Biochemist: The target is a bacterial nucleoside deaminase: MNKFMEAAVDEAKKGLAEGGIPIGAVLVKDGKIISRGHNRRAQDGDPLAHAEIVCMRNAGRLSSFKGTEIYCTLMPCYLCSGAIVTFGVSKCVVGERRNYKGDVKFLTDRGTKFIDLDSALCHEMMSGWIAKNPGLWQEDSGKRYSV

The starting minibinder is: SSAREREADRELQRMMAENQGEKLRAAKTEEERKAIVARVARMVREMSPDPDEELVNRLIEKFKRMNADGEPYTEAELDEYMDLAEEYIDSPAN

The two are predicted to dock like this:
Amino acid sequence: MNKFMEAAVDEAKKGLAEGGIPIGAVLVKDGKIISRGHNRRAQDGDPLAHAEIVCMRNAGRLSSFKGTEIYCTLMPCYLCSGAIVTFGVSKCVVGERRNYKGDVKFLTDRGTKFIDLDSALCHEMMSGWIAKNPGLWQEDSGKRYSV
Amino acid sequence: SSAREREADRELQRMMAENQGEKLRAAKTEEERKAIVARVARMVREMSPDPDEELVNRLIEKFKRMNADGEPYTEAELDEYMDLAEEYIDSPAN
Repeated sequence: MNKFMEAAVDEAKKGLAEGGIPIGAVLVKDGKIISRGHNRRAQDGDPLAHAEIVCMRNAGRLSSFKGTEIYCTLMPCYLCSGAIVTFGVSKCVVGERRNYKGDVKFLTDRGTKFIDLDSALCHEMMSGWIAKNPGLWQEDSGKRYSV
Repeated sequence: SSAREREADRELQRMMAENQGEKLRAAKTEEERKAIVARVARMVREMSPDPDEELVNRLIEKFKRMNADGEPYTEAELDEYMDLAEEYIDSPAN
């Protein structure tokens, strides 16, 4: 498996070990990981703490995200896709889109290159967790209707 | 790897095996079953940068056997699968 996606999977496993959602991300520039993170919704009580947001926040102050690549174990939600586009991340590589389809055209129309690795490991990791945690997944993915 | 990391990896293996087994037992055609097994095999190979094909094959056969009768496997059968998965992940890259 791609070494940067392996690192994103390692982040997802850290999140799981903490009692959280196993979604990880790494930010790459010039062939090097410059930041990493994992979903922290449960750990921090923070609905915005998606893996991509945490990863980008952990990068600290960057003069530019241009030329960076983000590797996510799962396709970004609309929130994270917005951040990726807004800050000009050049490429988004996802482990899988089977558990969440997202909006690839939103990214590519706005200058972010997109690659889906269709990793069986990323897919089955997320599917296994969802089967045990369907309520938290619905909460985090925003796929609930108003009550 | 640390004890905490090993426990997290084992819990992940449990969650995946439980979900994959449920899918295999619910499959209605041989084509569906073959596709599920092929996906599990691909996942197992992805867990190692240098897959030991003998251990991969043993994992796949164990997975198939523990789900063969349409009934849920026992805790002992699941534990044996996860022990083998741990041995596979811990295999040295020689």

Structural biologist: Nothing here is measured in a lab; the structures are computed, and each effect is judged by how a prediction model rates the interface.

Biochemist: What happens with the binder replacements Ser1 to Pro, Glu11 to Gln and Asn57 to Ala? None of the original residues has a steady target contact.

Structural biologist: Predicted affinity falls, so the starting design remains the parent sequence. Gln11 lies against target Leu16, but binder Met15 loses target Trp129 and binder Met16 loses target Leu121. A small shift of helix 1 may cost hydrophobic packing.

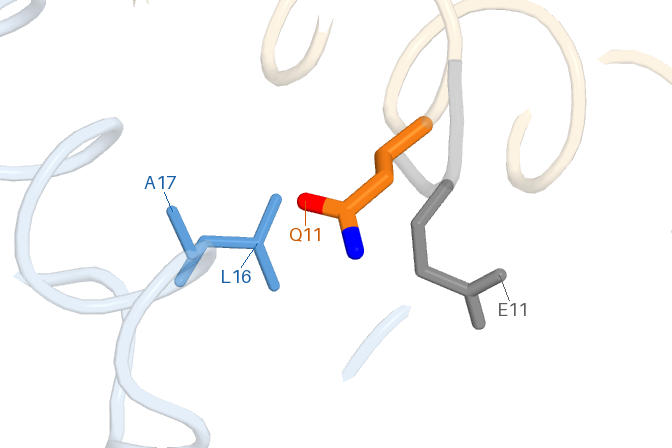
Glu11 to Gln near target Leu16 and Ala17, with the old side chain gray, the new one orange and target residues blue. Here and below, any dashes link polar atoms that lie close in one sampled model; only those that persist from model to model count as bonds in the text.

Biochemist: What about Leu12 to Tyr, Met15 to Tyr and Glu18 to Gln, all in helix 1? Leu12 touches target Lys13, Leu16 and Met125; Met15 touches target Gly128, Trp129 and Lys132; and Glu18 forms a salt bridge with that Lys132.

Structural biologist: This variant ranks far worse, with no reliable placement on the target. The rigid rings may not fit where aliphatic chains sat, and glutamine lacks the charge to pair with lysine.

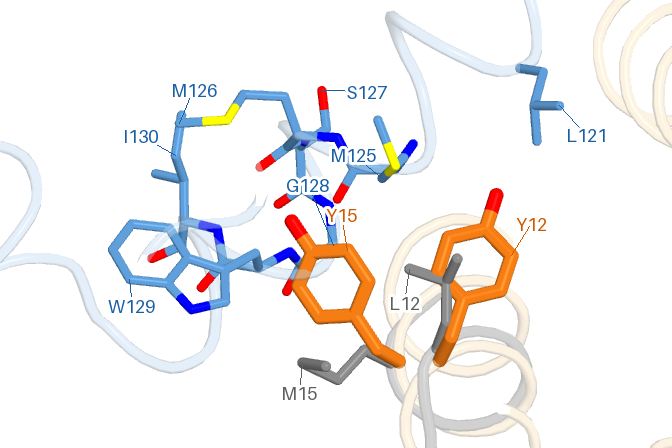
Met15 to Tyr and Leu12 to Tyr, overlaid on the parent's pose, near target Met125, Gly128 and Trp129.

Biochemist: And Asp9 to Glu, Met16 to Asn and Met43 to Tyr? Asp9 pairs with target Lys13. Both methionines contact target Leu121 and Glu124, Met16 also reaching target Met125 and Met43 target Ala120.

Structural biologist: It is predicted to bind much worse, and in a different pose. Glu9 hydrogen-bonds to target Asn2, Asn16 to target Lys91, and Tyr43 to target Gly31 and Glu69. Losing the methionines' nonpolar cover over target Leu121 plausibly undermines the original site.

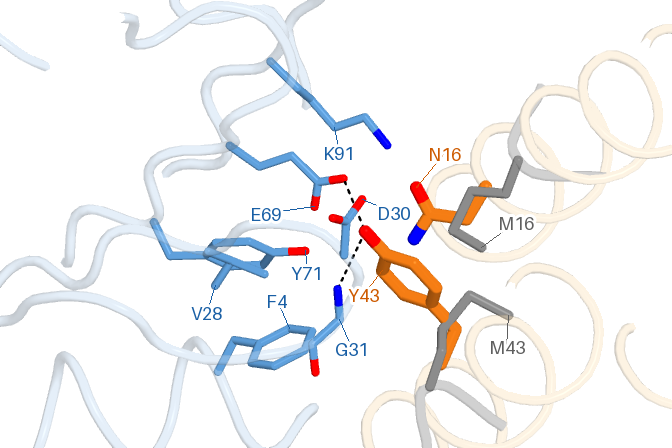
Met43 to Tyr and Met16 to Asn, with the old binder overlaid on the new pose, near target Phe4, Gly31, Glu69 and Lys91.

Biochemist: How about Ser2 to Thr, Asn19 to Glu and Leu78 to Glu? Only Asn19 contacts the target, at Gly128 and Ala131.

Structural biologist: Predicted affinity falls sharply. Glu19 reaches target Ser127 and the Gly128 backbone but sits near the like charge of target Glu124. Repulsion might explain why binder Met16 also slips off target Leu121 and Glu124.

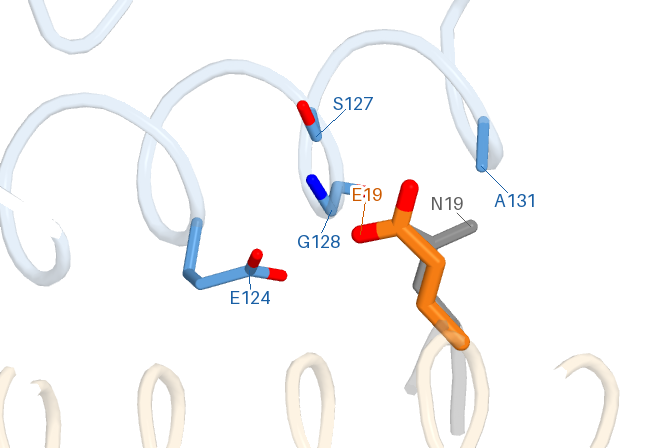
Asn19 to Glu near target Glu124, Ser127, Gly128 and Ala131.

Biochemist: Take Lys23 to Arg, Glu75 to Gln and Ser91 to Lys. Lys23 grazes target Glu124, and the others have no lasting contact.

Structural biologist: The combination is predicted to be strongly deleterious, and no credible pose emerges. Arginine keeps the positive charge, so the contacts don't explain this.

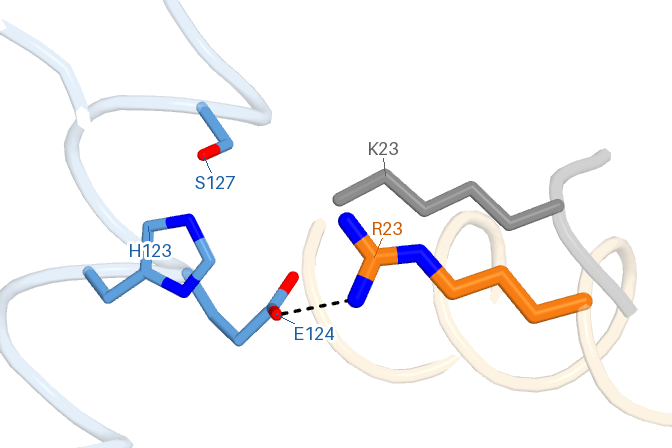
Lys23 to Arg near target His123, Glu124 and Ser127.

Biochemist: What of Ala8 to Tyr, Leu12 to Phe and Arg39 to Tyr? Ala8 touches target Ala17, and Leu12 sits between target Leu16 and Met125. Arg39, in helix 2, pairs with target Asp118 and hydrogen-bonds to target His123, though it lies near the positive target Arg98.

Structural biologist: It underperforms badly in silico, leaving the placement uncertain. The added rings may crowd the interface, and tyrosine cannot keep the salt bridge.

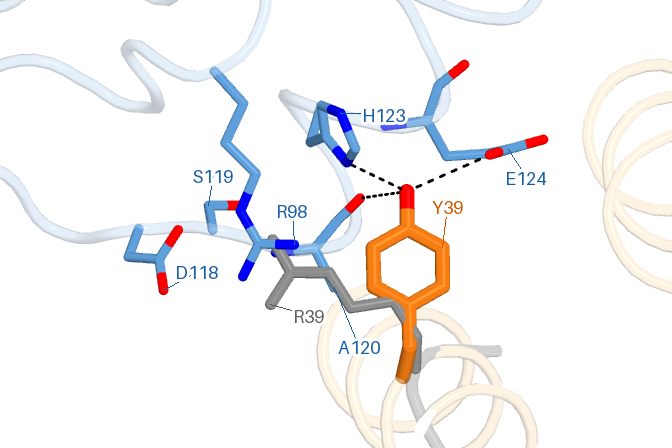
Arg39 to Tyr near target Arg98, Asp118 and His123.

Biochemist: Suppose we take Leu12 to Met, Met43 to Phe and Glu46 to Tyr. Leu12 and Met43 cover the nonpolar patch around target Met125 and Leu121. Glu46 hydrogen-bonds to target Ser119 and the backbone of target Ala120 and Leu121.

Structural biologist: The variant ranks far worse and has no dependable pose. A carboxylate suits exposed backbone NH groups at the start of a helix, as here, and tyrosine probably cannot take over that role.

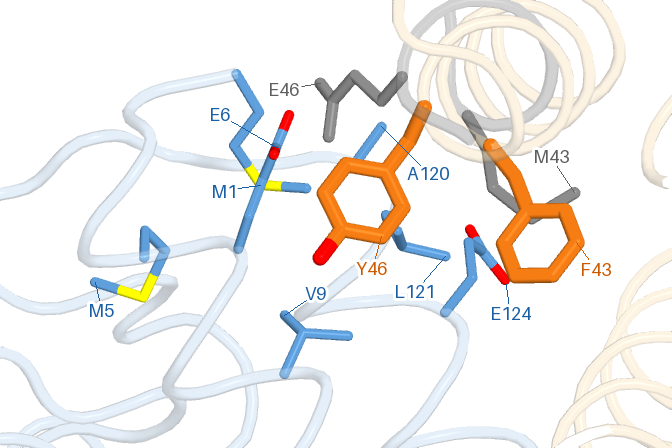
Glu46 to Tyr and Met43 to Phe, overlaid on the parent's pose, near target Ala120, Leu121 and Glu124.

Biochemist: What about Ala8 to Val, Glu18 to Lys and Asn19 to Glu? The originals meet target Ala17, Lys132 and Gly128, respectively.

Structural biologist: Predicted binding is much worse, without a settled pose. In the parent's arrangement, Lys18 would face target Lys132 and Glu19 would approach target Glu124, so like charges are plausible culprits.

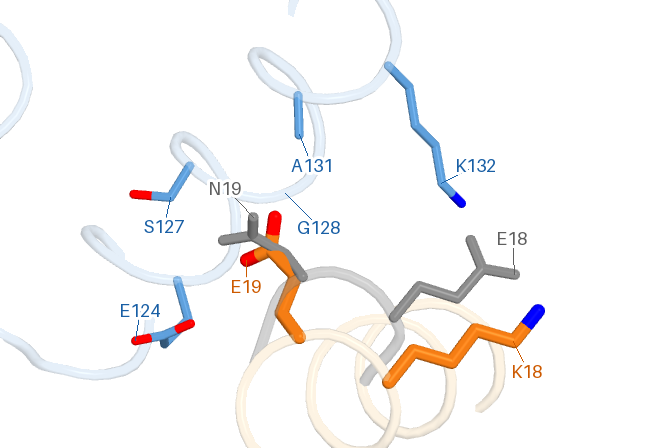
Asn19 to Glu and Glu18 to Lys near target Glu124, Gly128 and Lys132.

Biochemist: And Leu12 to Phe, Met43 to Ala and Glu46 to Trp? Leu12 contacts target Leu16 and Met125, while the other two contact target Ala120 and Leu121.

Structural biologist: Predicted affinity drops steeply, and the model cannot place the binder with confidence. Alanine likely leaves a gap over target Leu121, while tryptophan cannot accept the hydrogen bonds that Glu46 did.

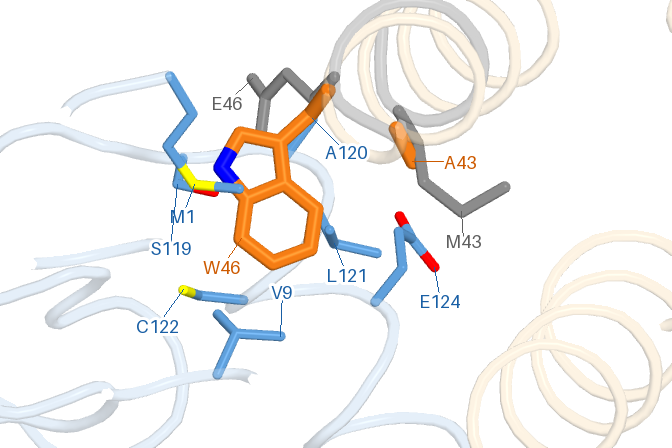
Glu46 to Trp and Met43 to Ala, overlaid on the parent's pose, near target Ser119, Ala120 and Leu121.

Biochemist: How do Met16 to Phe, Arg39 to Val and Met47 to Arg fare? Both methionines rest on target Leu121, and Arg39 engages target Asp118 and His123.

Structural biologist: They rank far worse together. Phe16 keeps the methionine's partners and Arg47 still touches target Leu121, but Val39 reaches only target Glu124. Losing Arg39's polar bonds and putting a charge against leucine could both contribute.

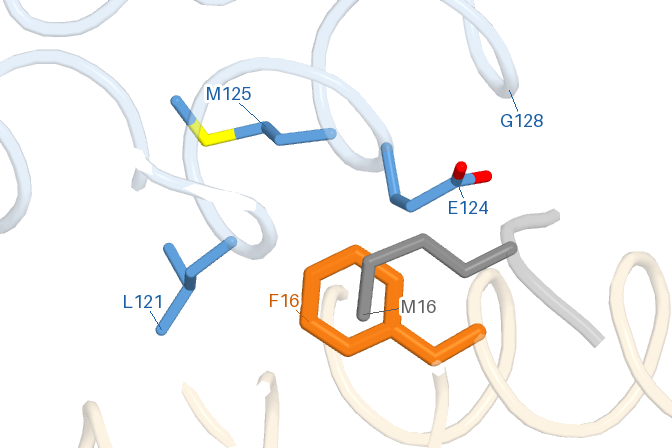
Met16 to Phe near target Leu121, Glu124 and Met125.

Biochemist: Consider Ala8 to Val, Pro49 to Lys and Asp83 to Ala. Only Ala8 has a steady contact, with target Ala17.

Structural biologist: Predicted affinity rises, and this becomes the parent sequence. Val8 spans target Lys13, Leu16 and Ala17, while Lys49 just brushes target Glu6. Fuller nonpolar packing may help, though valine's share isn't isolated. Its earlier poor showing probably reflects the accompanying replacements at 18 and 19.

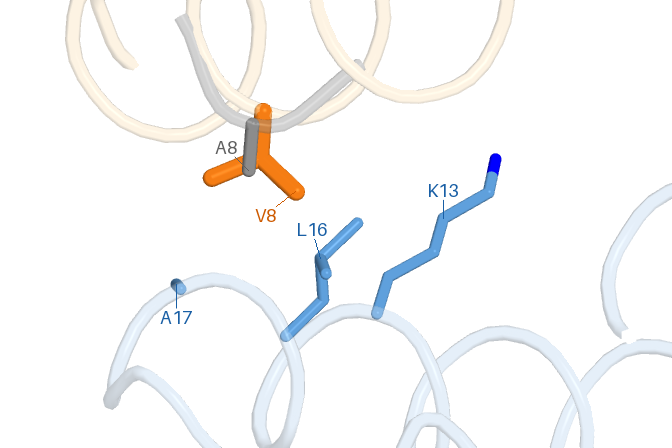
Ala8 to Val near target Lys13, Leu16 and Ala17.

Biochemist: From that parent, what about Glu11 to Gln, Glu18 to Gly and Glu86 to Met? Glu11 grazes target Leu16, Glu18 pairs with target Lys132, and Glu86 has no steady partner.

Structural biologist: This is predicted to be highly deleterious, with no convincing pose. Glycine removes the salt bridge and may also loosen helix 1.

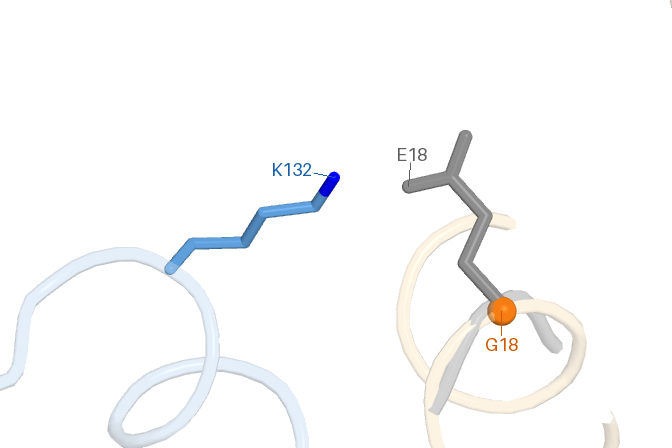
Glu18 to Gly, overlaid on the parent's pose, near target Lys132.

Biochemist: And Val44 to Leu, Arg65 to Ser and Asp69 to Gly? They sit in helix 2, helix 3 and a loop, none in steady contact with the target.

Structural biologist: The variant outperforms the parent sequence in silico and takes its place. The new residues make no steady contact either, so the interface doesn't explain the gain; the binder's own fold might.

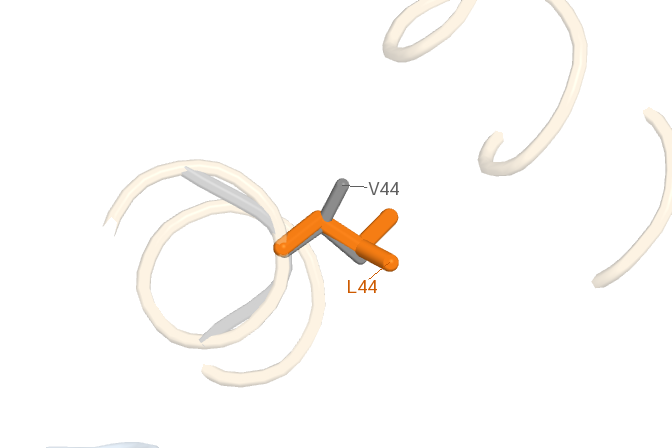
Val44 to Leu, with no target residue close enough to draw.

Biochemist: What about Glu7 to Ala and Arg25 to Ala in helix 1, with Ala35 to Glu in helix 2? None holds a target contact.

Structural biologist: They are predicted to be neutral, so the parent sequence stays. The new side chains also stay off the target, and binder Arg4 leaves target Ala17 at little apparent cost.

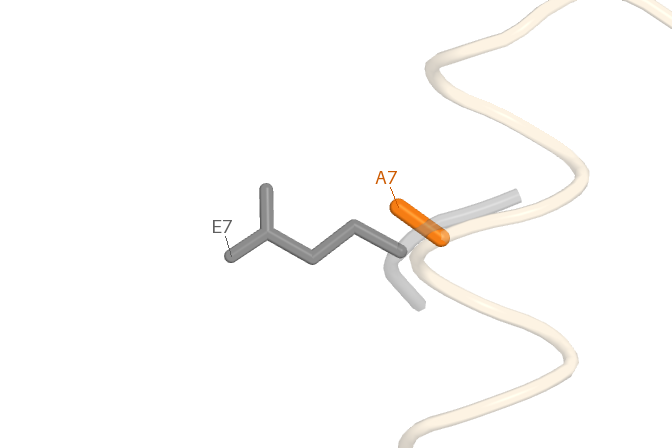
Glu7 to Ala, with no target residue close enough to draw.

Biochemist: Take Asp9 to Leu, Met47 to Ile and Lys49 to Glu. Asp9 pairs with target Lys13, Met47 touches target Leu121, and Lys49 skims target Glu6.

Structural biologist: Predicted affinity falls a long way, and the pose becomes unreliable. Leucine forfeits the salt bridge, isoleucine may pack differently, and Glu49 could repel target Glu6.

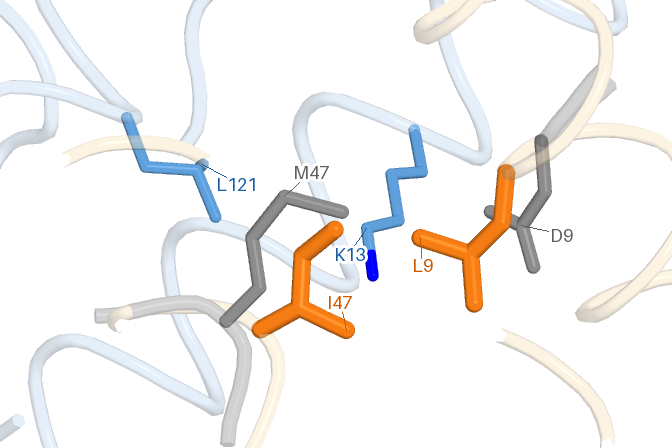
Asp9 to Leu and Met47 to Ile near target Lys13 and Leu121.

Biochemist: How about Gly21 to Ile, Glu71 to Lys and Glu75 to Gln, all without steady target contacts?

Structural biologist: It ranks about level, and the parent sequence is kept. None gains a contact, but binder Arg39 trades its salt bridge with target Asp118 for one with target Glu124, suggesting that either acid can serve.

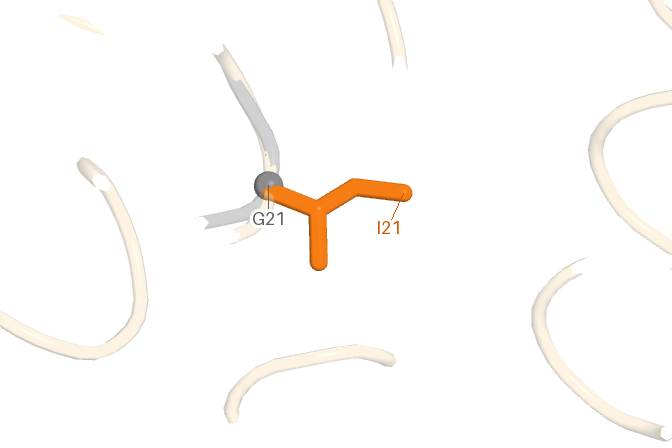
Gly21 to Ile, with no target residue close enough to draw.

Biochemist: And Glu18 to Asp, Met43 to Ala and Glu46 to Arg? Glu18 pairs with target Lys132, Met43 covers target Leu121, and Glu46 bonds to target Ser119 and the adjoining backbone.

Structural biologist: It is predicted to bind far worse, with no trustworthy pose. Aspartate may be too short, alanine gives up packing, and arginine offers hydrogen-bond donors where an acceptor seems needed.

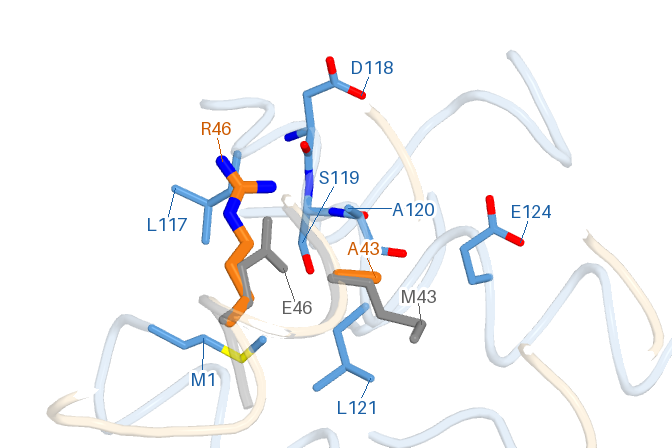
Glu46 to Arg and Met43 to Ala, overlaid on the parent's pose, near target Ser119, Ala120 and Leu121.

Biochemist: Which design ranks best overall?

Structural biologist: The one carrying Ala8 to Val, Val44 to Leu, Pro49 to Lys, Arg65 to Ser, Asp69 to Gly and Asp83 to Ala. It ranks better than the start and has a confidently predicted interface: SSAREREVDRELQRMMAENQGEKLRAAKTEEERKAIVARVARMLREMSKDPDEELVNRLIEKFKSMNAGGEPYTEAELDEYMALAEEYIDSPAN

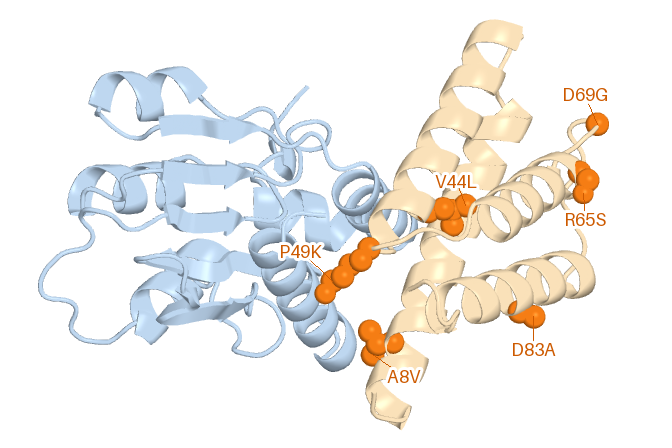
The whole final complex, with the target pale blue, the binder pale orange and side chains that differ from the start as orange spheres.

Biochemist: What does this target want from a binder?

Structural biologist: The predictions favor aliphatic side chains over its exposed helices: binder Val8 and Leu12 around target Leu16, Met15 against target Trp129, and Met16, Met43 and Met47 around target Leu121.

Around that patch, they favor matched polar partners: binder Asp9 for target Lys13, Glu18 for target Lys132, Lys23 for target Glu124, Arg39 for target Asp118 or Glu124, and Glu46 for target Ser119 and the following backbone. A neutral Asn19 suits the surface at target Gly128.

They argue against aromatic rings in the central patch, shrinking Met43, an acid at 19, and replacing Asp9, Glu18 or Glu46. Because replacements always come in groups, these preferences are inferred from patterns, and none is established for a single residue.